The target was a bacterial DUF2442 domain-containing protein, or possibly one domain of it.

Target sequence: MPKIKSVKPVDKRQLRVTFECGTEKLYDCSRLLTRPEFQLLKTPAFFNSVRVDPGGYGISWNDNVDISEYELWTNGKTVTAATSPGLSVSSSPIEF

Starting antibody Fv: VH: EVKLVESEGGLVQPGSSMKFSCTASGFSIDLRDMAWVRQVPGKGLEWVANIYDKGGATDYLDSLKSRFIISRDNAKNILYLQMSSLKSEDTATYYCARARKGLGFFYWGQGTTLTVSS VL: DIVMTQSQKFMSTSVGDRVSVTCKASQNINKLLAWYQQKPGQSPKALIYSASYRLSGVPDRFTGSGSGTDFTLTINNVQSEDLAYFCQQAKSTPYTFGGGTKLEIK

Computed backbone of the complex, before any changes:
Amino acid sequence: MPKIKSVKPVDKRQLRVTFECGTEKLYDCSRLLTRPEFQLLKTPAFFNSVRVDPGGYGISWNDNVDISEYELWTNGKTVTAATSPGLSVSSSPIEF
Amino acid sequence: EVKLVESEGGLVQPGSSMKFSCTASGFSIDLRDMAWVRQVPGKGLEWVANIYDKGGATDYLDSLKSRFIISRDNAKNILYLQMSSLKSEDTATYYCARARKGLGFFYWGQGTTLTVSS
Amino acid sequence: DIVMTQSQKFMSTSVGDRVSVTCKASQNINKLLAWYQQKPGQSPKALIYSASYRLSGVPDRFTGSGSGTDFTLTINNVQSEDLAYFCQQAKSTPYTFGGGTKLEIK
Repeated sequence: MPKIKSVKPVDKRQLRVTFECGTEKLYDCSRLLTRPEFQLLKTPAFFNSVRVDPGGYGISWNDNVDISEYELWTNGKTVTAATSPGLSVSSSPIEF
Repeated sequence: EVKLVESEGGLVQPGSSMKFSCTASGFSIDLRDMAWVRQVPGKGLEWVANIYDKGGATDYLDSLKSRFIISRDNAKNILYLQMSSLKSEDTATYYCARARKGLGFFYWGQGTTLTVSS
Repeated sequence: DIVMTQSQKFMSTSVGDRVSVTCKASQNINKLLAWYQQKPGQSPKALIYSASYRLSGVPDRFTGSGSGTDFTLTINNVQSEDLAYFCQQAKSTPYTFGGGTKLEIK
């Protein structure tokens, strides 16, 4: 499993995770909110306080609320340039 | 609040089998590395086994891996340690623990004592 | 296997003192070292991870330091409840613990 290099909260419940290999994953924390220890993530200030664990094997908000590199890698969606928000497409109709 | 509660210990004869359970509350074990650590009288703390989060990969102290099996039931939030062919040197207090890779064991159960005596 | 050595098995001290508990790894473990406290009849309690980070609720009188092979847990203002301390390397399996240092409070 690649180690985690950085984590950045995006929107209310998503994390952009960068791994040391260069891969970026977008992880949706919504799937965790039914679990008792993750209920605190509903609070924006708490959610935004996330940090990478020393050693890069996980991320945490406190001693009880954390996510492993395995979970982020396996259930995150890989971010590619083609899937980046804000990509423009031509809006012009075809004309003669 | 996080709690880990091990099942009742016991006194058994050499060659016996025993299974400990550890009931977790306050967190979901399926997203966590879980561990067993034992405290041997006069010899201190000894790591027994880890089971890693989803995927169920395991790792054991080499001397124990032929006789001990760590497992879990994620739906019931229970961690297990199946021990077979028990020897007198397996006499110890066994702790269920929640592990964080690279950081150590942040939460420990109260411990359960196994005595293997002829 | 990485051997963790706590050379002082017992240390005599008094309430209010400052004591340093040492731990030496047989090989470089970077900063992947944890410290635990154990009171009689109780399970270990994690105090410090990654050599110097305190867990939530651990008083700031506990300070961890060191890197590589040499590590120190400094306990300021020793209390009557401060009894035994263990180090543990978290770098690689088999995870291994020091033999422990017991404070004898006078």

The site spanned helices, strands and loops. It was rich in acidic residues, including E37, D53, D63, D66 and E69, with R35, F38, P54, Y57, N64 and S68 among them.

Binder residues are marked HC (heavy chain) or LC (light chain), and unmarked residues belong to the target. Numbering is sequential along each chain. All structures and effects on binding were computed, and none has been tested by experiment. Each step mutated the parent, meaning the best design up to that point.

## Step 1: HC Y107G

HC Y107, in CDR-H3, lay against D63 and hydrogen-bonded to its backbone. The glycine variant scored below the parent. Glycine kept no steady contact, and HC R32 and HC R98 lost hydrogen bonds too, suggesting that the large side chain helped support the surrounding interface.

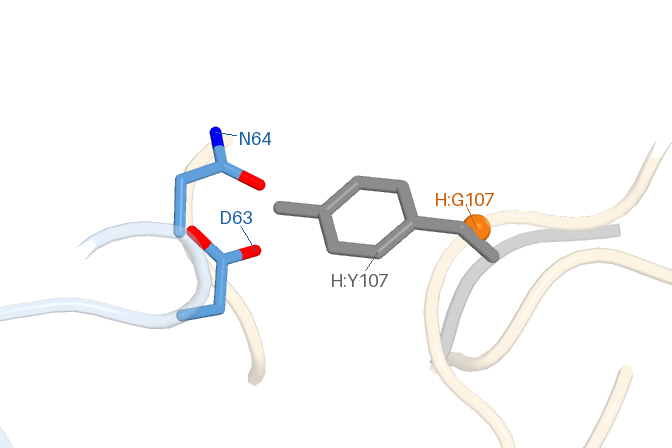
HC Y107G near D63 and N64, with the old side chain gray, the new one orange and target residues blue. Throughout, dashed lines are the polar contacts of just the one model drawn; the description keeps to bonds found in a majority of the models.

## Step 2: HC L103Q

Glutamine replaced a CDR-H3 leucine that rested on target D53. This design scored above the parent and took its place. The glutamine only grazed D53 and P54, while HC R100 traded its salt bridge with D53 for hydrogen bonds to the N62 and D63 backbone. A polar residue may have suited these acidic surroundings better, or the benefit may have come through the arginine.

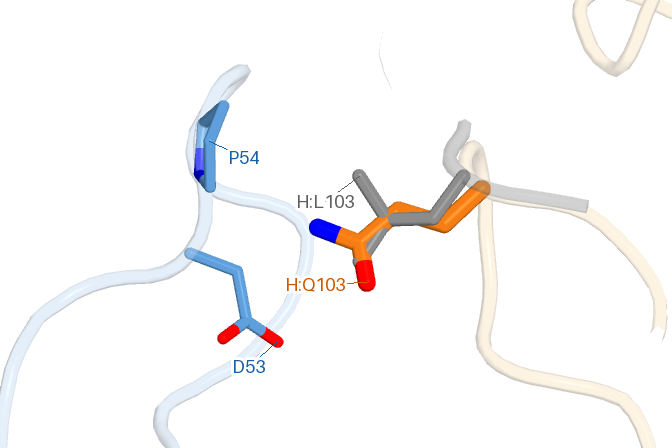
HC L103Q beside target D53 and P54.

## Step 3: HC S28N and HC F106R

HC S28 in CDR-H1 bonded to E37 through its backbone, and HC F106 in CDR-H3 leaned on D63. Together, the mutations scored below the parent. Asparagine kept the backbone bond, and the new arginine reached D66 and the D63 backbone. HC R100, however, lost its bonds to N62 and D63. The arginines may have competed, although neither mutation was tested alone.

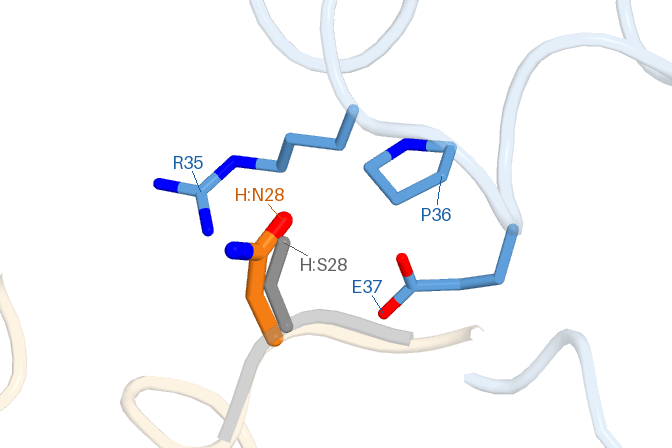
HC S28N with R35, P36 and E37.

## Step 4: HC K54N

The lysine at HC 54 in CDR-H2 made only glancing contact with Y70. Asparagine scored about level with the parent and was not kept. It settled against Y70, but this added contact apparently mattered little.

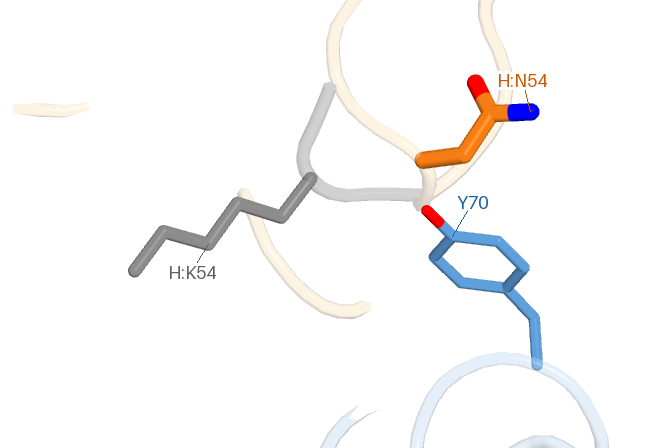
HC K54N beside Y70, with the old binder overlaid on the new pose.

## Step 5: HC R32I and HC K101F

HC R32 in CDR-H1 formed salt bridges with E37 and D66 and bonded to the N64 and D66 backbone. HC K101 in CDR-H3 lay along Y57, S68 and E69. Making both hydrophobic gave a design that scored far below the parent. No reliable pose emerged, so new contacts could not be read. Removing two positive charges opposite an acidic surface was a plausible cause, with each one's share unknown.

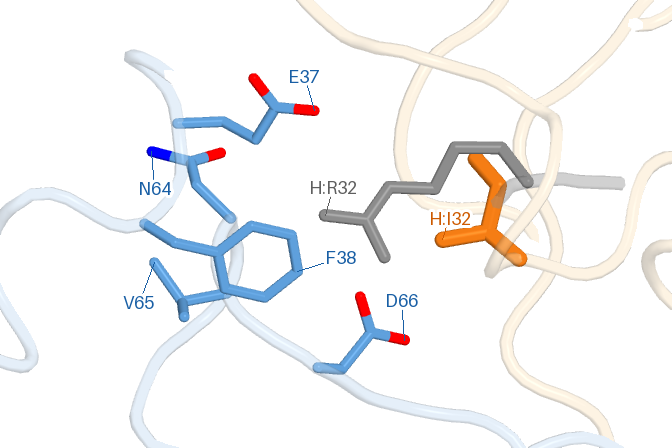
HC R32I with E37, F38, N64 and D66.

## Step 6: HC R98H

From CDR-H3, HC R98 hydrogen-bonded to the side chain and backbone of N64 and formed a salt bridge with D66. Histidine here scored far below the parent. It held no lasting contact with the target, probably because this shorter, mostly neutral side chain lacked arginine's reach and charge.

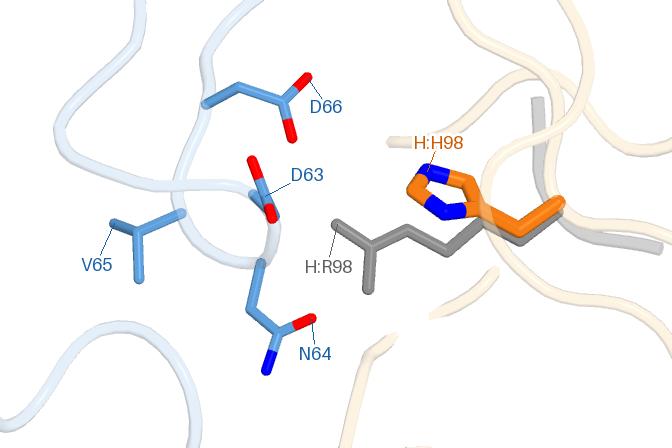
HC R98H facing the stretch from D63 to D66.

## Step 7: HC R100H

Also in CDR-H3, HC R100 paired with D66 and bonded to the N62 and D63 backbone. With histidine in its place, the design scored far below the parent. The ring still touched D66 but made neither the salt bridge nor the hydrogen bonds, suggesting that filling the space was not enough.

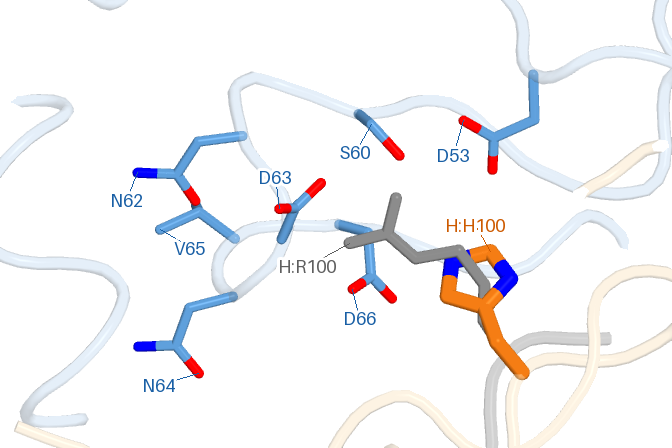
HC R100H among target D53, N62, D63 and D66.

## Step 8: LC L55G

LC L55 in CDR-L2 sat against D63. The variant lacking this side chain scored below the parent. Glycine scarcely reached D63, and HC Y107 lost its bond to that residue's backbone. The leucine probably helped seat this target loop between the two antibody chains.

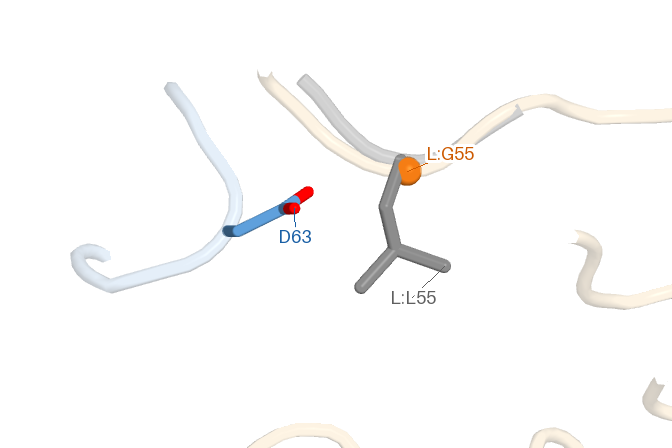
LC L55G next to D63.

## Step 9: HC D53W

In CDR-H2, HC D53 hydrogen-bonded to S68 and touched Y70. Tryptophan scored far below the parent. Its ring lay against I67 and E71 instead, and the S68 bond disappeared. The bulky surface seemed a poor exchange for a well-placed polar contact.

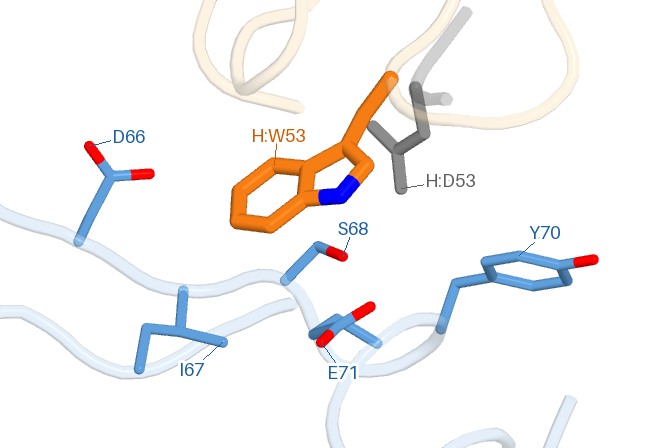
HC D53W with I67, S68, Y70 and E71.

## Step 10: HC Y107F

In this parent, HC Y107 rested on D63 and N64 and bonded to the backbone of both. Phenylalanine scored roughly even with it, and tyrosine stayed. The packing survived without the hydrogen bonds. Read alongside the glycine in step 1, this suggested that the ring mattered more than the hydroxyl.

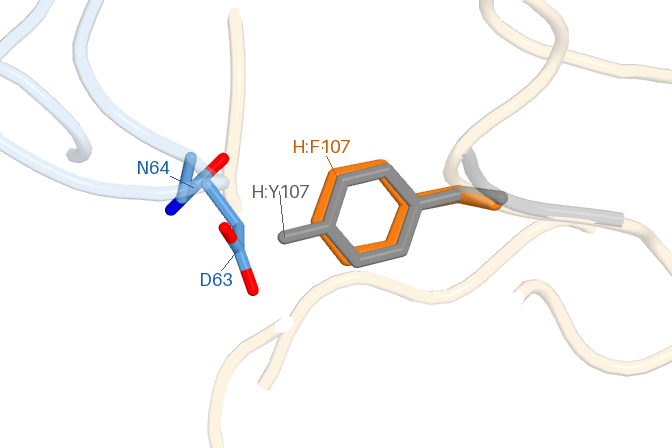
HC Y107F beside D63 and N64.

## Step 11: HC G102P

HC G102 in CDR-H3 just brushed Y57. Proline scored neither clearly above nor below the parent and was set aside. It made fuller contact with Y57, while HC R100 regained its bridge to target D53 and HC K101 lost contact with E69. These gains and losses may have cancelled.

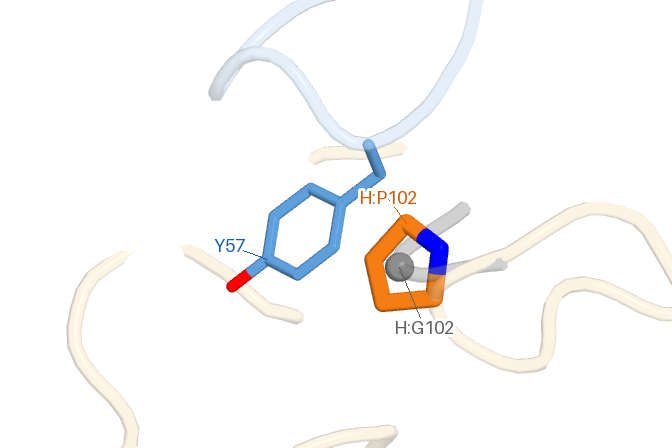
HC G102P next to Y57.

## Step 12: HC F27H

The ring of HC F27 in CDR-H1 lay against E37. The histidine variant scored far below the parent. Histidine still touched E37, so the local contacts did not explain the drop. Elsewhere HC Y107 lost its hold on D63, hinting that phenylalanine helped position the heavy-chain loops.

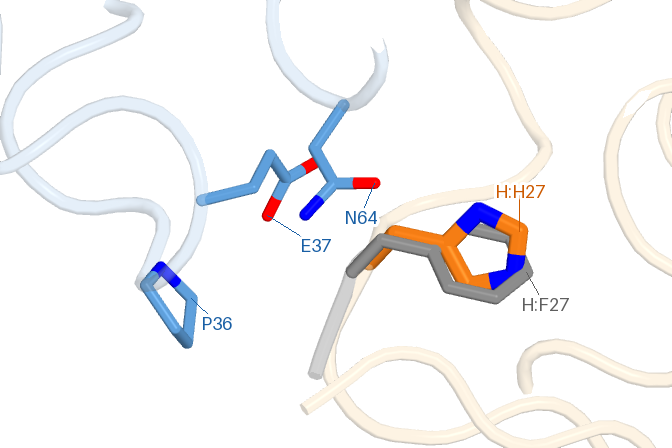
HC F27H with P36, E37 and N64.

## Step 13: HC G102A and LC L55R

This step changed both the glycine that skimmed Y57 and the leucine that rested on D63. The pair scored above the parent, and both were carried forward. Alanine packed against Y57, while arginine kept the contact with D63 and added a salt bridge to it. The charge pair was an appealing explanation, but this step could not separate the two contributions.

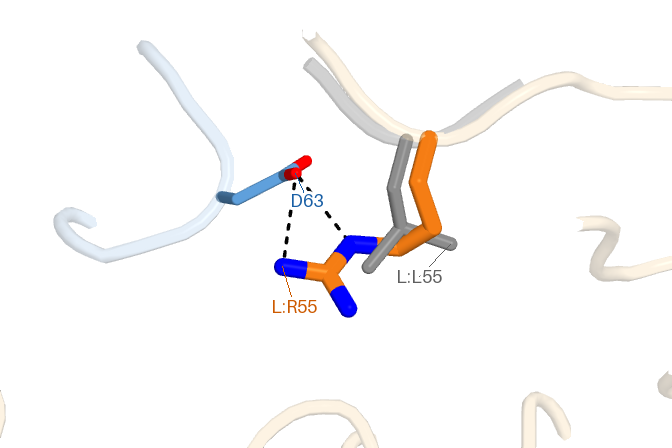
LC L55R beside D63.

## Step 14: HC D53E

HC D53, still hydrogen-bonded to S68, was lengthened by one carbon. Glutamate scored above the parent, and this design became the new parent. It retained the S68 bond and packed on Y70, a contact the aspartate lacked in the preceding parent. The extra reach may have improved the fit enough to outweigh a close approach to the like-charged E71.

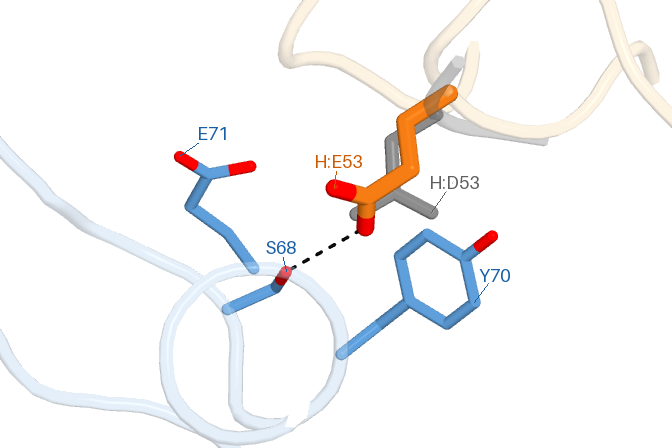
HC D53E with S68, Y70 and E71.

## Step 15: HC E53K and HC R98G

HC E53 engaged S68 and Y70 near E71, while HC R98 held N64 and D66. The double mutant scored far below the parent. Lysine hardly reached S68 and formed no bridge with E71, glycine made no stable contact, and HC F27 and HC R32 lost their interactions with E37. Given step 6, removing the arginine might have sufficed, so the lysine's own effect remained unknown.

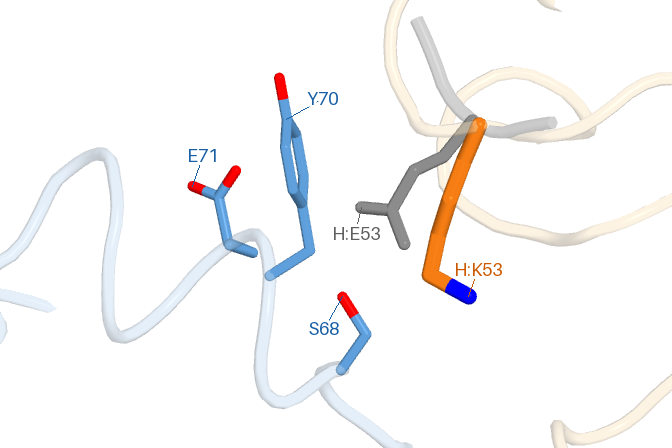
HC E53K near S68, Y70 and E71.

## Step 16: HC R32T

HC R32 linked E37 and D66 through salt bridges and also bonded to the D66 backbone. With threonine there, the design scored below the parent. The short side chain found no steady partner. HC S28 gained hydrogen bonds to R35 and E37, but these apparently could not replace the lost charge pairs.

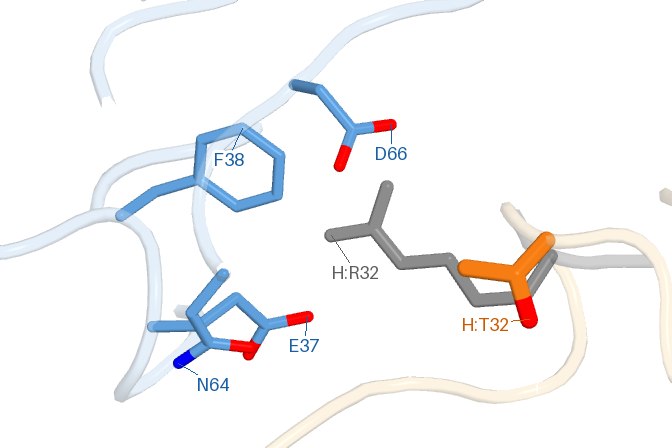
HC R32T with E37, F38, N64 and D66.

## Step 17: LC R55W

LC R55 both rested on D63 and paired with its charge. Tryptophan scored below the parent. It preserved the packing without the salt bridge, and HC Y107 lost contacts with D63 and N64. This single change supported a role for the arginine itself, probably through its charge and its fit beside HC Y107.

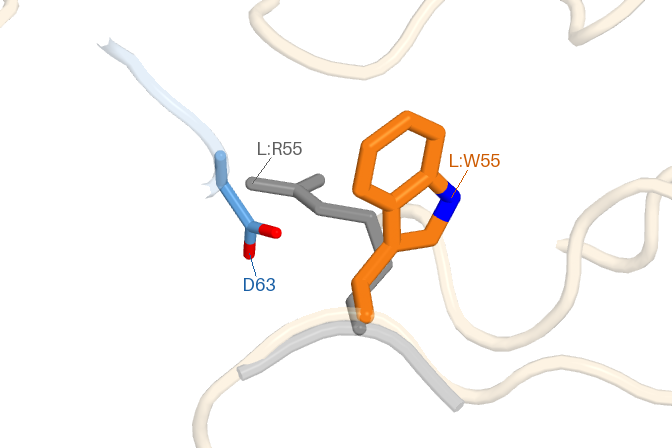
LC R55W next to D63.

## The final design and what the predictions favored

The best design came from step 14 and carried HC D53E, HC G102A, HC L103Q and LC L55R. It scored far above the starting design, and its interface was predicted with confidence.

Final sequence: VH: EVKLVESEGGLVQPGSSMKFSCTASGFSIDLRDMAWVRQVPGKGLEWVANIYEKGGATDYLDSLKSRFIISRDNAKNILYLQMSSLKSEDTATYYCARARKAQGFFYWGQGTTLTVSS VL: DIVMTQSQKFMSTSVGDRVSVTCKASQNINKLLAWYQQKPGQSPKALIYSASYRRSGVPDRFTGSGSGTDFTLTINNVQSEDLAYFCQQAKSTPYTFGGGTKLEIK

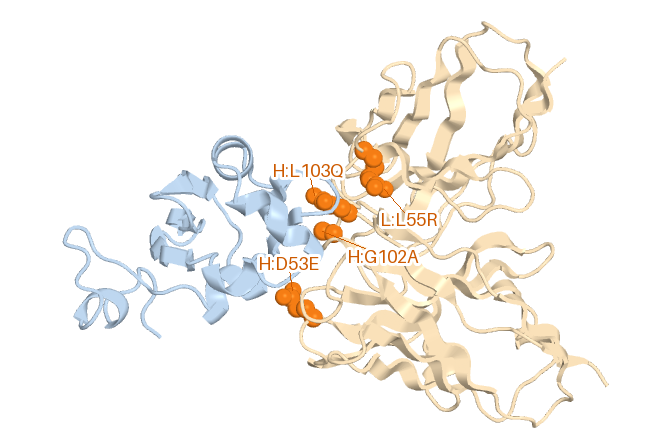
The final complex, with the target pale blue, the binder pale orange and side chains that differ from the start as orange spheres.

The predictions favored long, positively charged side chains around the target stretch from N62 to D66. Arginines at HC 32, HC 98 and HC 100 converged on D66 while bonding to the target backbone, and HC R32 also reached E37. An arginine at LC 55 paired with D63.

Around this core, the models preferred phenylalanine at HC 27, an aromatic ring at HC 107, and glutamate at HC 53 to reach S68 and Y70. Glutamine was favored over leucine at HC 103, whereas the separate value of alanine at HC 102 remained unresolved. HC D30 and HC L31 met R35, and LC Y49, LC S50 and LC Y53 covered P54, but these positions were never varied.

Predicted binding suffered when a core arginine was replaced, when HC 107 or LC 55 was cut back to glycine, and when tryptophan displaced a charged residue at HC 53 or LC 55. More positive charge did not guarantee a gain, as the pair containing HC F106R showed. The predictions favored charge that reached a specific acidic partner while leaving the neighboring arginines' contacts intact.